The target was a STAS/SEC14 domain-containing protein from Chloroflexota.

Target sequence: MNFKVTFNESTQIVESRVHCDFDWTLVETMIPEIGKHIIENGSNLIFIDFRRSKVMMSTIKIYETPRKIAEEFGKMGINAQKLRRAILIKPGQKDFDFLESVTSNNAQILKLFYEEELAMQWLISLRPIKVNLNN

Starting binder sequence: SVRRLIRPLYEFMRDQIRKYFQQQGGQGAKQEEKEVQEKLSEIFDLFETDPKKAKEELEKLPIPESFRELLRKAFDEFEEMMQ

Structure prediction before any mutation:
Amino acid sequence: MNFKVTFNESTQIVESRVHCDFDWTLVETMIPEIGKHIIENGSNLIFIDFRRSKVMMSTIKIYETPRKIAEEFGKMGINAQKLRRAILIKPGQKDFDFLESVTSNNAQILKLFYEEELAMQWLISLRPIKVNLNN
Amino acid sequence: SVRRLIRPLYEFMRDQIRKYFQQQGGQGAKQEEKEVQEKLSEIFDLFETDPKKAKEELEKLPIPESFRELLRKAFDEFEEMMQ
């Protein structure tokens, strides 16, 4: 497999470690796996490690990627605007910076990090306070 | 289409350049940024009429290489699609 998706019970974060280049094939194969974990565990926190990835998409495809991701999550009944995505990359990859910018223009929350600890701290800070609806 | 990408790309790069020079600080950085931003705008305008010249001017722009690499890729792609 070119990626591995796991759920961290202690942090409640859906984690993906990617070992292939980032293109629309990855979007179409990885998003369903992330979505399964979101649904099964009731989490909206996503960590993706792209440190071993290059963006292998034309500038046009990068621009369209936020809509493509929202479509793939939407097939599962997941509203991409409710998700919080932390993306771990190597510095100096402006294609990821452009992706971050166009993602924000589509009202989706995605933040780039160069250090895993900072990405995890950011996601943990966003965990909702649990409300017990059975009381 | 390619044309609807030109403005978002320009605005992105304008904002990235602004952030880059803000990290430098000082009055010299503000003047240098103004000159780079004016040239960036001219390069994007020129691309629509003379893509080869616009690409030559891009290689002279005093910006980080990672910024240049993004624009070079995009201009190459846009030129191919417009032809």

All structures were generated computationally, and the effects on binding were predicted from them rather than measured.

The first step, Pro8Ser in helix 1 of the binder, gave a predicted loss. Serine kept proline's contact with target Tyr63 and added hydrogen bonds to it, but the binder shifted, separating its Leu9 from target Phe98 and its Gln16 from target Lys94. These losses may have outweighed the new bonds. The starting design remained the parent, the best design so far.

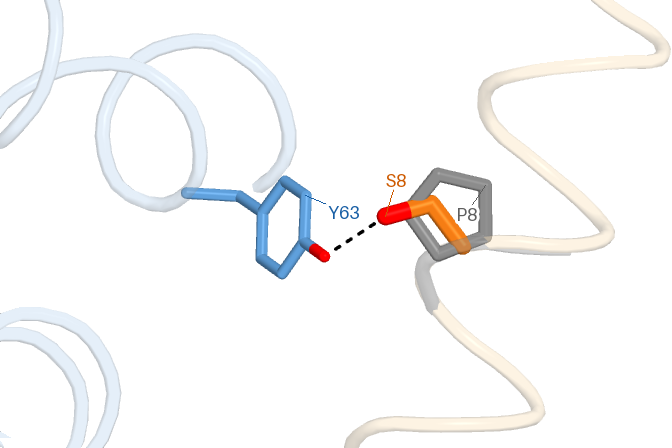
Pro8Ser beside target Tyr63, with the old side chain in gray, the new one in orange and the target in blue. Throughout, dashed lines are the polar contacts of just the one model drawn; a bond that most other predictions lack is treated as absent in the text.

With Phe12Arg, the modelled interface deteriorated. The phenylalanine had rested against target Asp97, Phe98 and Ser101. In a different pose, arginine still touched target Phe98, hydrogen-bonded to Thr59 and formed a salt bridge with Asp95, apparently a poor exchange for the aromatic packing.

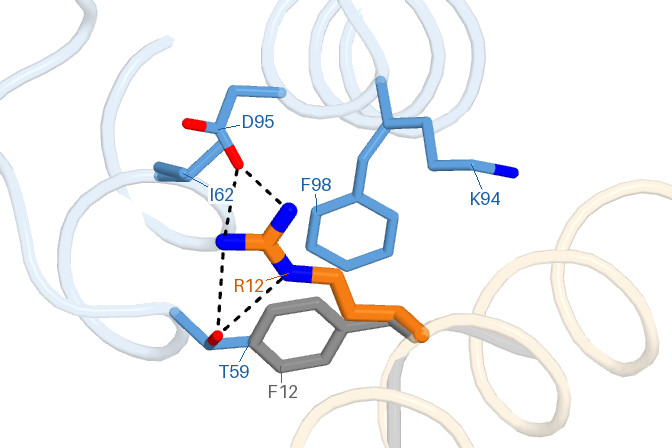
Phe12Arg among target Thr59, Asp95 and Phe98, with the old binder overlaid on the new pose.

Ser1Asn with Ser66Glu left the prediction essentially unchanged. Binder position 1 had no stable contact in either form, while Glu66 leaned on target Lys94, which serine had only grazed. Neither substitution was retained.

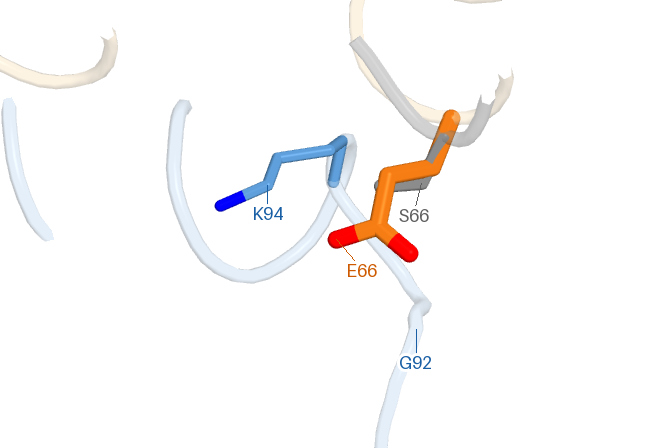
Ser66Glu near target Gly92 and Lys94.

Combining Tyr10Arg, Asp15Glu, Gln23Glu and Ala74Val produced a large predicted loss, and the binder could not be placed reliably. Of the replaced residues, only Ala74 had steadily touched the target, at Thr59, but the loss could not be assigned to any one substitution.

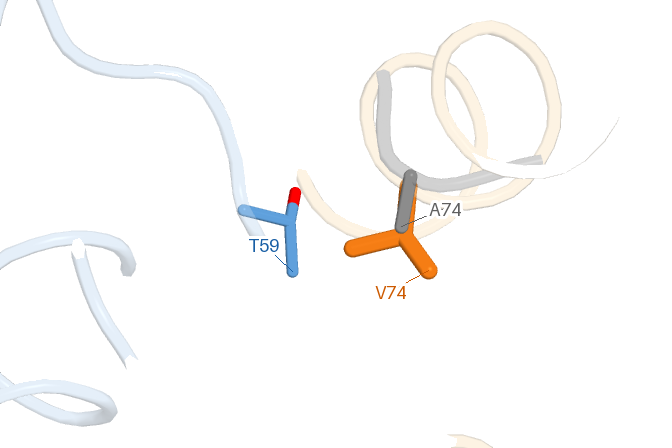
Ala74Val beside target Thr59, overlaid on the parent's pose.

The predicted effect of Leu70Asp, in helix 4, was strongly negative. Leucine had lain against target Lys94, and the variant had no dependable pose. Although aspartate can pair with lysine, this position probably needed a nonpolar side chain, since a carboxylate is costly to shield from water.

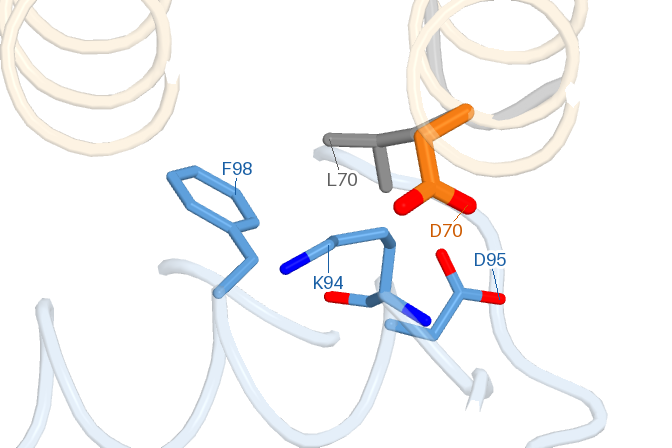
Leu70Asp with target Lys94, Asp95 and Phe98, in the parent's pose.

Phe67Tyr and Lys73Leu together brought a large predicted loss and left the binding mode uncertain. Binder Phe67 had contacted target Lys94, while binder Lys73 had bonded to the backbone of target Met57 and paired with target Asp95. Leucine can make neither polar interaction, a plausible cause, although the tyrosine may have contributed.

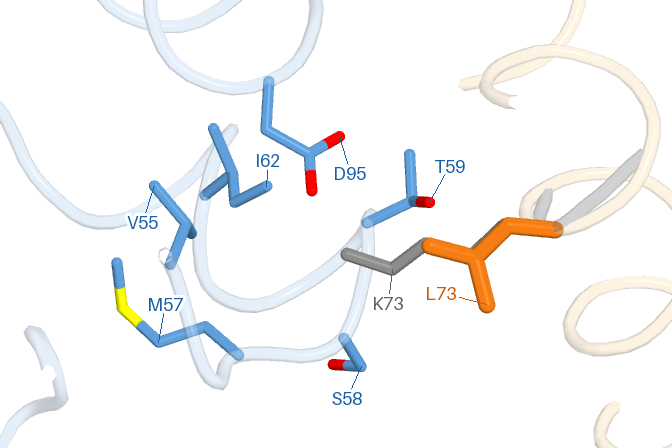
Lys73Leu near target Met57, Ser58 and Asp95, in the parent's pose.

After Phe12Leu, the modelled interface deteriorated sharply, and no reliable pose emerged. Leucine is hydrophobic but lacks the broad, flat ring that had covered target Asp97, Phe98 and Ser101. Taken with the arginine result, this suggested that the ring itself mattered.

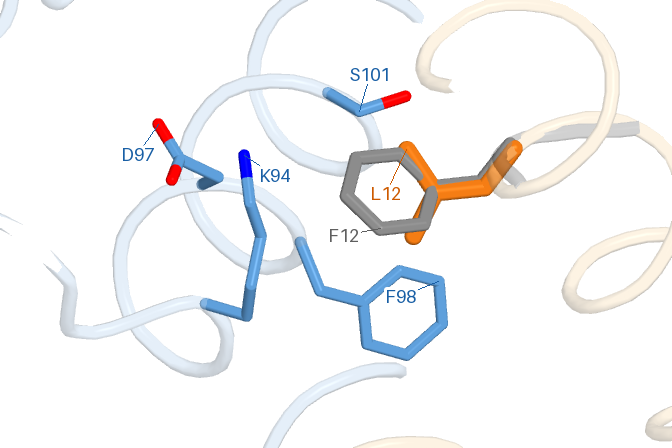
Phe12Leu against target Asp97, Phe98 and Ser101, in the parent's pose.

Phe47Leu, in helix 2, yielded a predicted gain, and this variant became the parent. Neither side chain made steady contact with the target. Elsewhere, binder Glu77 acquired a hydrogen bond to the backbone of target Ile60, while binder Met81 lost contact with that residue. The benefit was presumably indirect, perhaps through altered packing of the binder's helices.

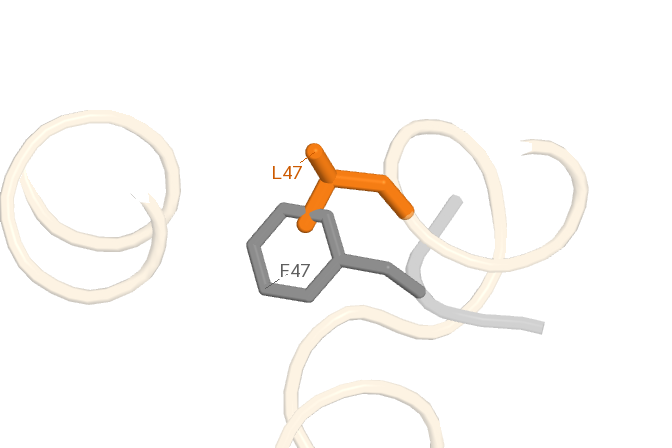
Phe47Leu, with no target residue close enough to be drawn.

A step comprising Ser1Lys, Pro8Ala, Leu9Arg and Glu77Tyr had a strongly negative predicted effect. The pose was unresolved, leaving only the old contacts as a guide. Arginine put a charge where leucine had met target Phe98, and tyrosine removed the carboxylate that had bonded to target Thr59 and Ile60. Either could have been costly.

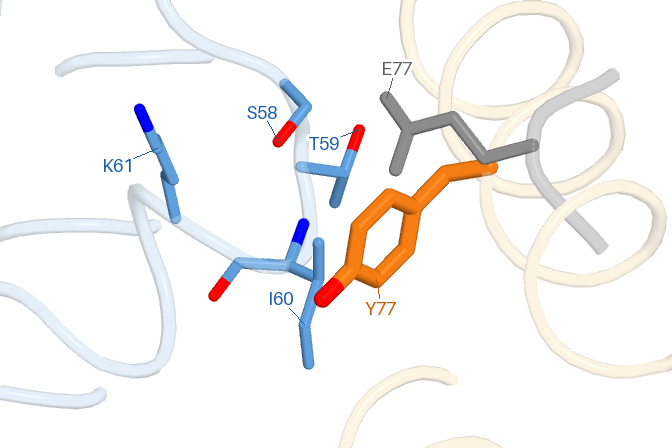
Glu77Tyr beside target Ser58, Thr59 and Ile60, in the parent's pose.

Leu5Lys, Leu9Ile, Gln16Arg and Leu70Val led to a large predicted loss. Binder Leu5 had nestled among target Thr59, Ile60, Tyr63 and Phe98, whereas lysine merely brushed Ile60. In the shifted pose, the isoleucine took over part of that patch, the arginine bonded to target Ser101 and the valine met target Phe98, the latter two positions abandoning target Lys94. Introducing charge at a largely nonpolar patch was one likely liability.

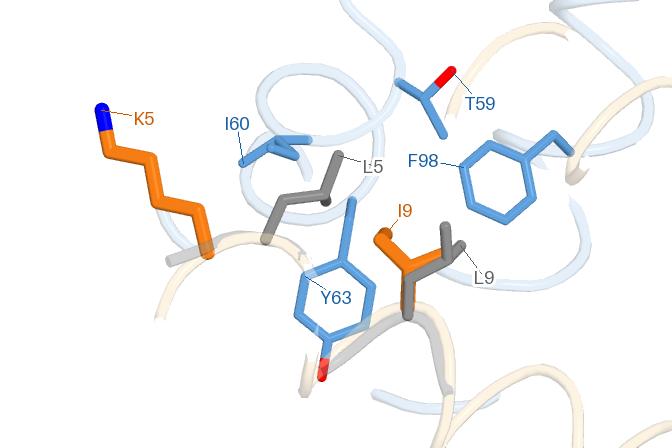
Leu5Lys and Leu9Ile with target Thr59, Ile60, Tyr63 and Phe98, in the new pose.

With Phe67Tyr, Lys73Glu, Ala74Ile and Glu77Lys, the modelled interface deteriorated severely and could no longer be defined with confidence. The charge reversals offered a possible explanation: glutamate would repel target Asp95, the former partner of binder Lys73, and lysine could not accept the hydrogen bonds that binder Glu77 had received from target Thr59 and Ile60.

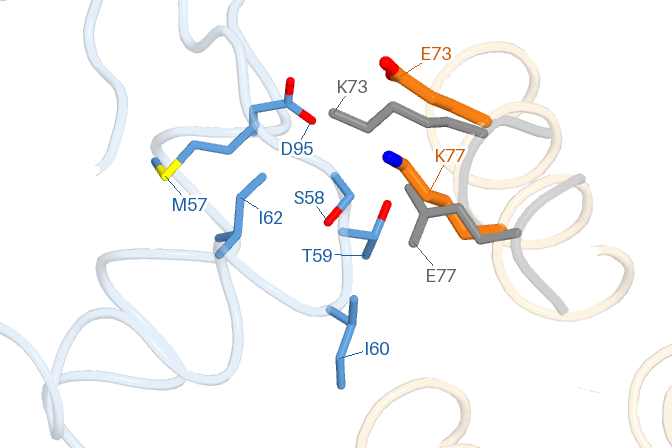
Glu77Lys and Lys73Glu near target Thr59, Ile60 and Asp95, in the parent's pose.

For Ser1Asp, Gln16Leu, Ser66Pro and Ala74Met, the predicted effect was strongly negative. Methionine reached target Phe98 as well as Thr59, but binder position 16 lost its hydrogen bond to target Lys94, and a shift drew binder Leu5 off target Thr59, Ile60 and Tyr63. Proline may also have disturbed helix 4.

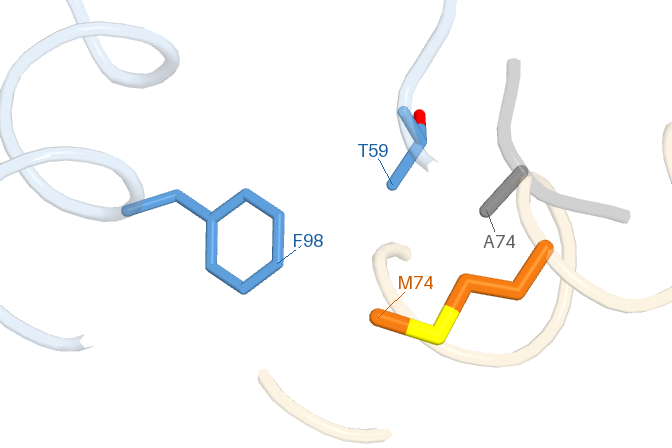
Ala74Met with target Thr59 and Phe98.

Ser66Arg with Ala74Val resulted in a predicted loss. Arginine gave up serine's marginal contact with target Gly92 and Lys94, while valine stayed on target Thr59. The binder shifted so that its Leu9 and Phe12 reached target Tyr63, but its Leu5 left target Thr59, Ile60 and Tyr63 for Glu64, possibly an unfavorable trade.

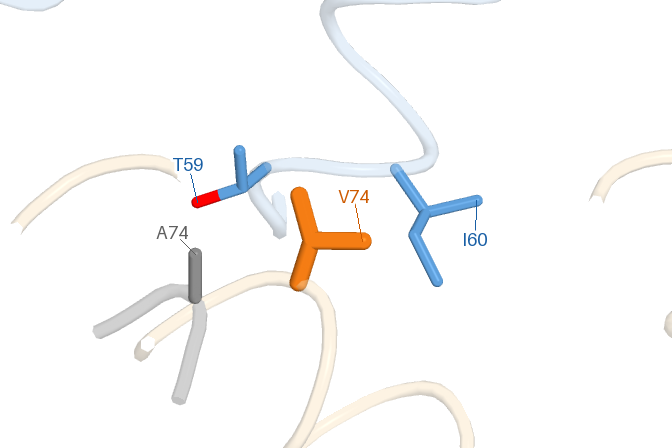
Ala74Val with target Thr59 and Ile60.

Arg4Lys, Leu5Phe, Phe12Leu and Ala74Ile caused the modelled interface to deteriorate greatly. As the pose moved, binder Phe5 lay against target Ile60, Tyr63 and Glu64, and binder Ile74 against target Thr59, but binder Gln16 and Phe67 both released target Lys94. Leucine at position 12 retained only target Phe98 among the ring's former partners, consistent with its poor result alone.

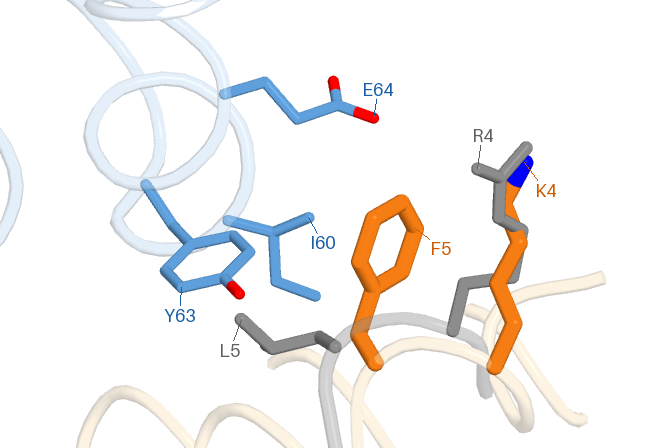
Leu5Phe and Arg4Lys near target Ile60, Tyr63 and Glu64, in the new pose.

Glu77Met on its own gave a large predicted loss, with no trustworthy placement of the binder. Glutamate had hydrogen-bonded to the side chain of target Thr59 and the backbone of Thr59 and Ile60. These residues begin a target helix, where exposed amide groups suit a carboxylate. Methionine, like tyrosine and lysine, presumably could not provide such a cap.

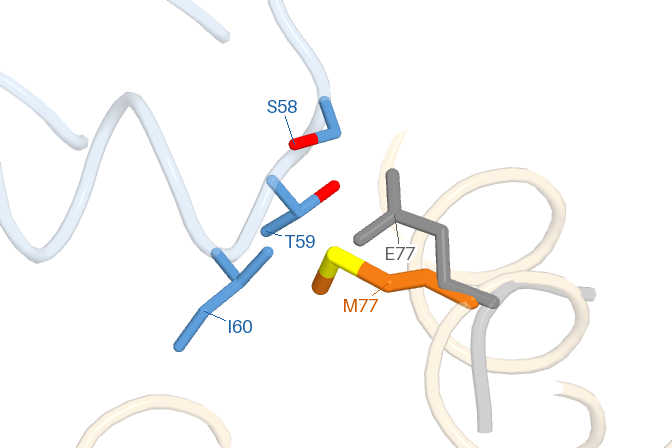
Glu77Met beside target Ser58, Thr59 and Ile60, in the parent's pose.

The predicted effect of Lys53Ala, Ser66Asn, Phe67His and Leu70Val was strongly negative. Binder Phe67 and Leu70 had both rested on target Lys94; histidine found no stable partner, and valine met target Phe98 instead. Binder Leu5 also lost target Tyr63 and Phe98. Thinner packing was a likely cause, though no substitution was isolated.

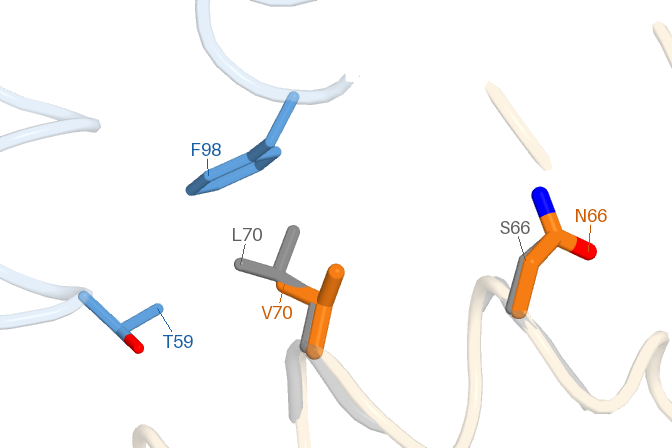
Leu70Val and Ser66Asn with target Thr59 and Phe98, in the new pose.

With Pro8Ser, Lys30Gln, Leu70Val and Ala74Ile, the modelled interface improved, and all four passed into the parent. Serine added hydrogen bonds to target Tyr63, valine exchanged target Lys94 for Phe98, isoleucine kept the contact with target Thr59, and glutamine had no steady partner. A shift brought binder Leu9 and Phe12 onto target Tyr63 while taking binder Leu5 and Leu9 off target Phe98. Pro8Ser had been unfavorable alone, and Leu70Val and Ala74Ile had appeared in unfavorable combinations, so their value probably depended on the surrounding sequence.

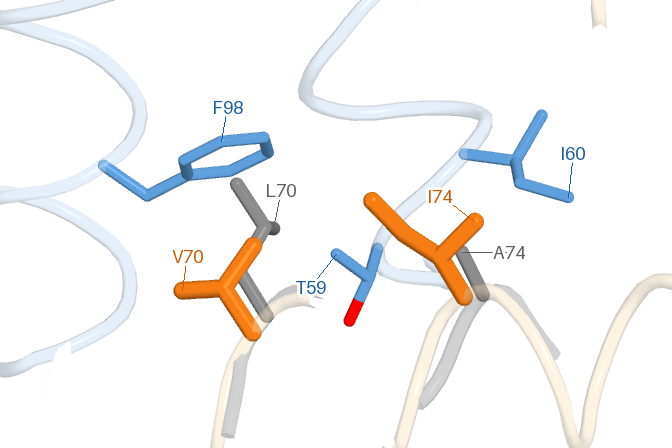
Leu70Val and Ala74Ile with target Thr59, Ile60 and Phe98, in the new pose.

Met13Phe with Phe78Leu produced a predicted gain, and both were kept. The new ring at position 13 reached target Phe98, whereas methionine had made no steady contact. Leucine preserved the contact of position 78 with target Ile60, which binder Ile74 now also touched, while binder Leu5 left target Glu64. Fuller hydrophobic packing may explain the gain, but the two contributions could not be separated.

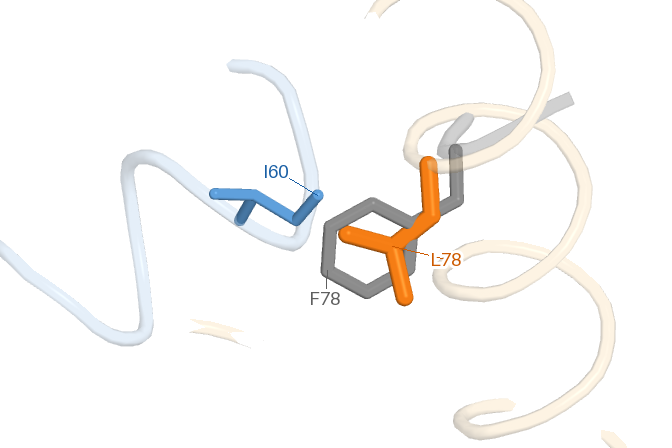
Phe78Leu beside target Ile60.

This design was the best overall, a large predicted gain over the start with a confidently modelled interface. It carried Pro8Ser, Met13Phe, Lys30Gln, Phe47Leu, Leu70Val, Ala74Ile and Phe78Leu.

Final binder sequence: SVRRLIRSLYEFFRDQIRKYFQQQGGQGAQQEEKEVQEKLSEIFDLLETDPKKAKEELEKLPIPESFREVLRKIFDELEEMMQ

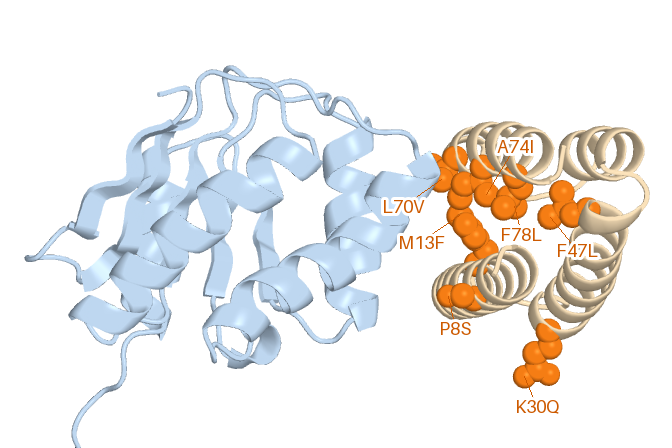
The final complex, with the target in pale blue, the binder in pale orange and side chains differing from the start as orange spheres.

Overall, the predictions favored a binder that covered target Ile60, Tyr63 and Phe98 with nonpolar side chains and offered a carboxylate to the helix beginning at target Thr59. Single substitutions gave the clearest support for binder Glu77 as that carboxylate, for a nonpolar residue at binder position 70, and for an aromatic ring at binder position 12, which finally spanned target Tyr63, Phe98, Ser101, Val102 and Asn105. Around these, binder Leu5 and Leu9 packed against target Tyr63 while binder Ser8 hydrogen-bonded to it, binder Phe13 and Val70 met target Phe98, and binder Leu5, Ile74 and Leu78 covered target Ile60. Binder Glu69 added a salt bridge to target Lys94. The predictions disfavored removing the ring at binder position 12, replacing the glutamate at 77 or placing an acid at 70 and, less certainly, introducing charge at 5 or 9. They also argued against adding hydrogen bonds or salt bridges at the expense of packing, unless neighboring residues made up for it.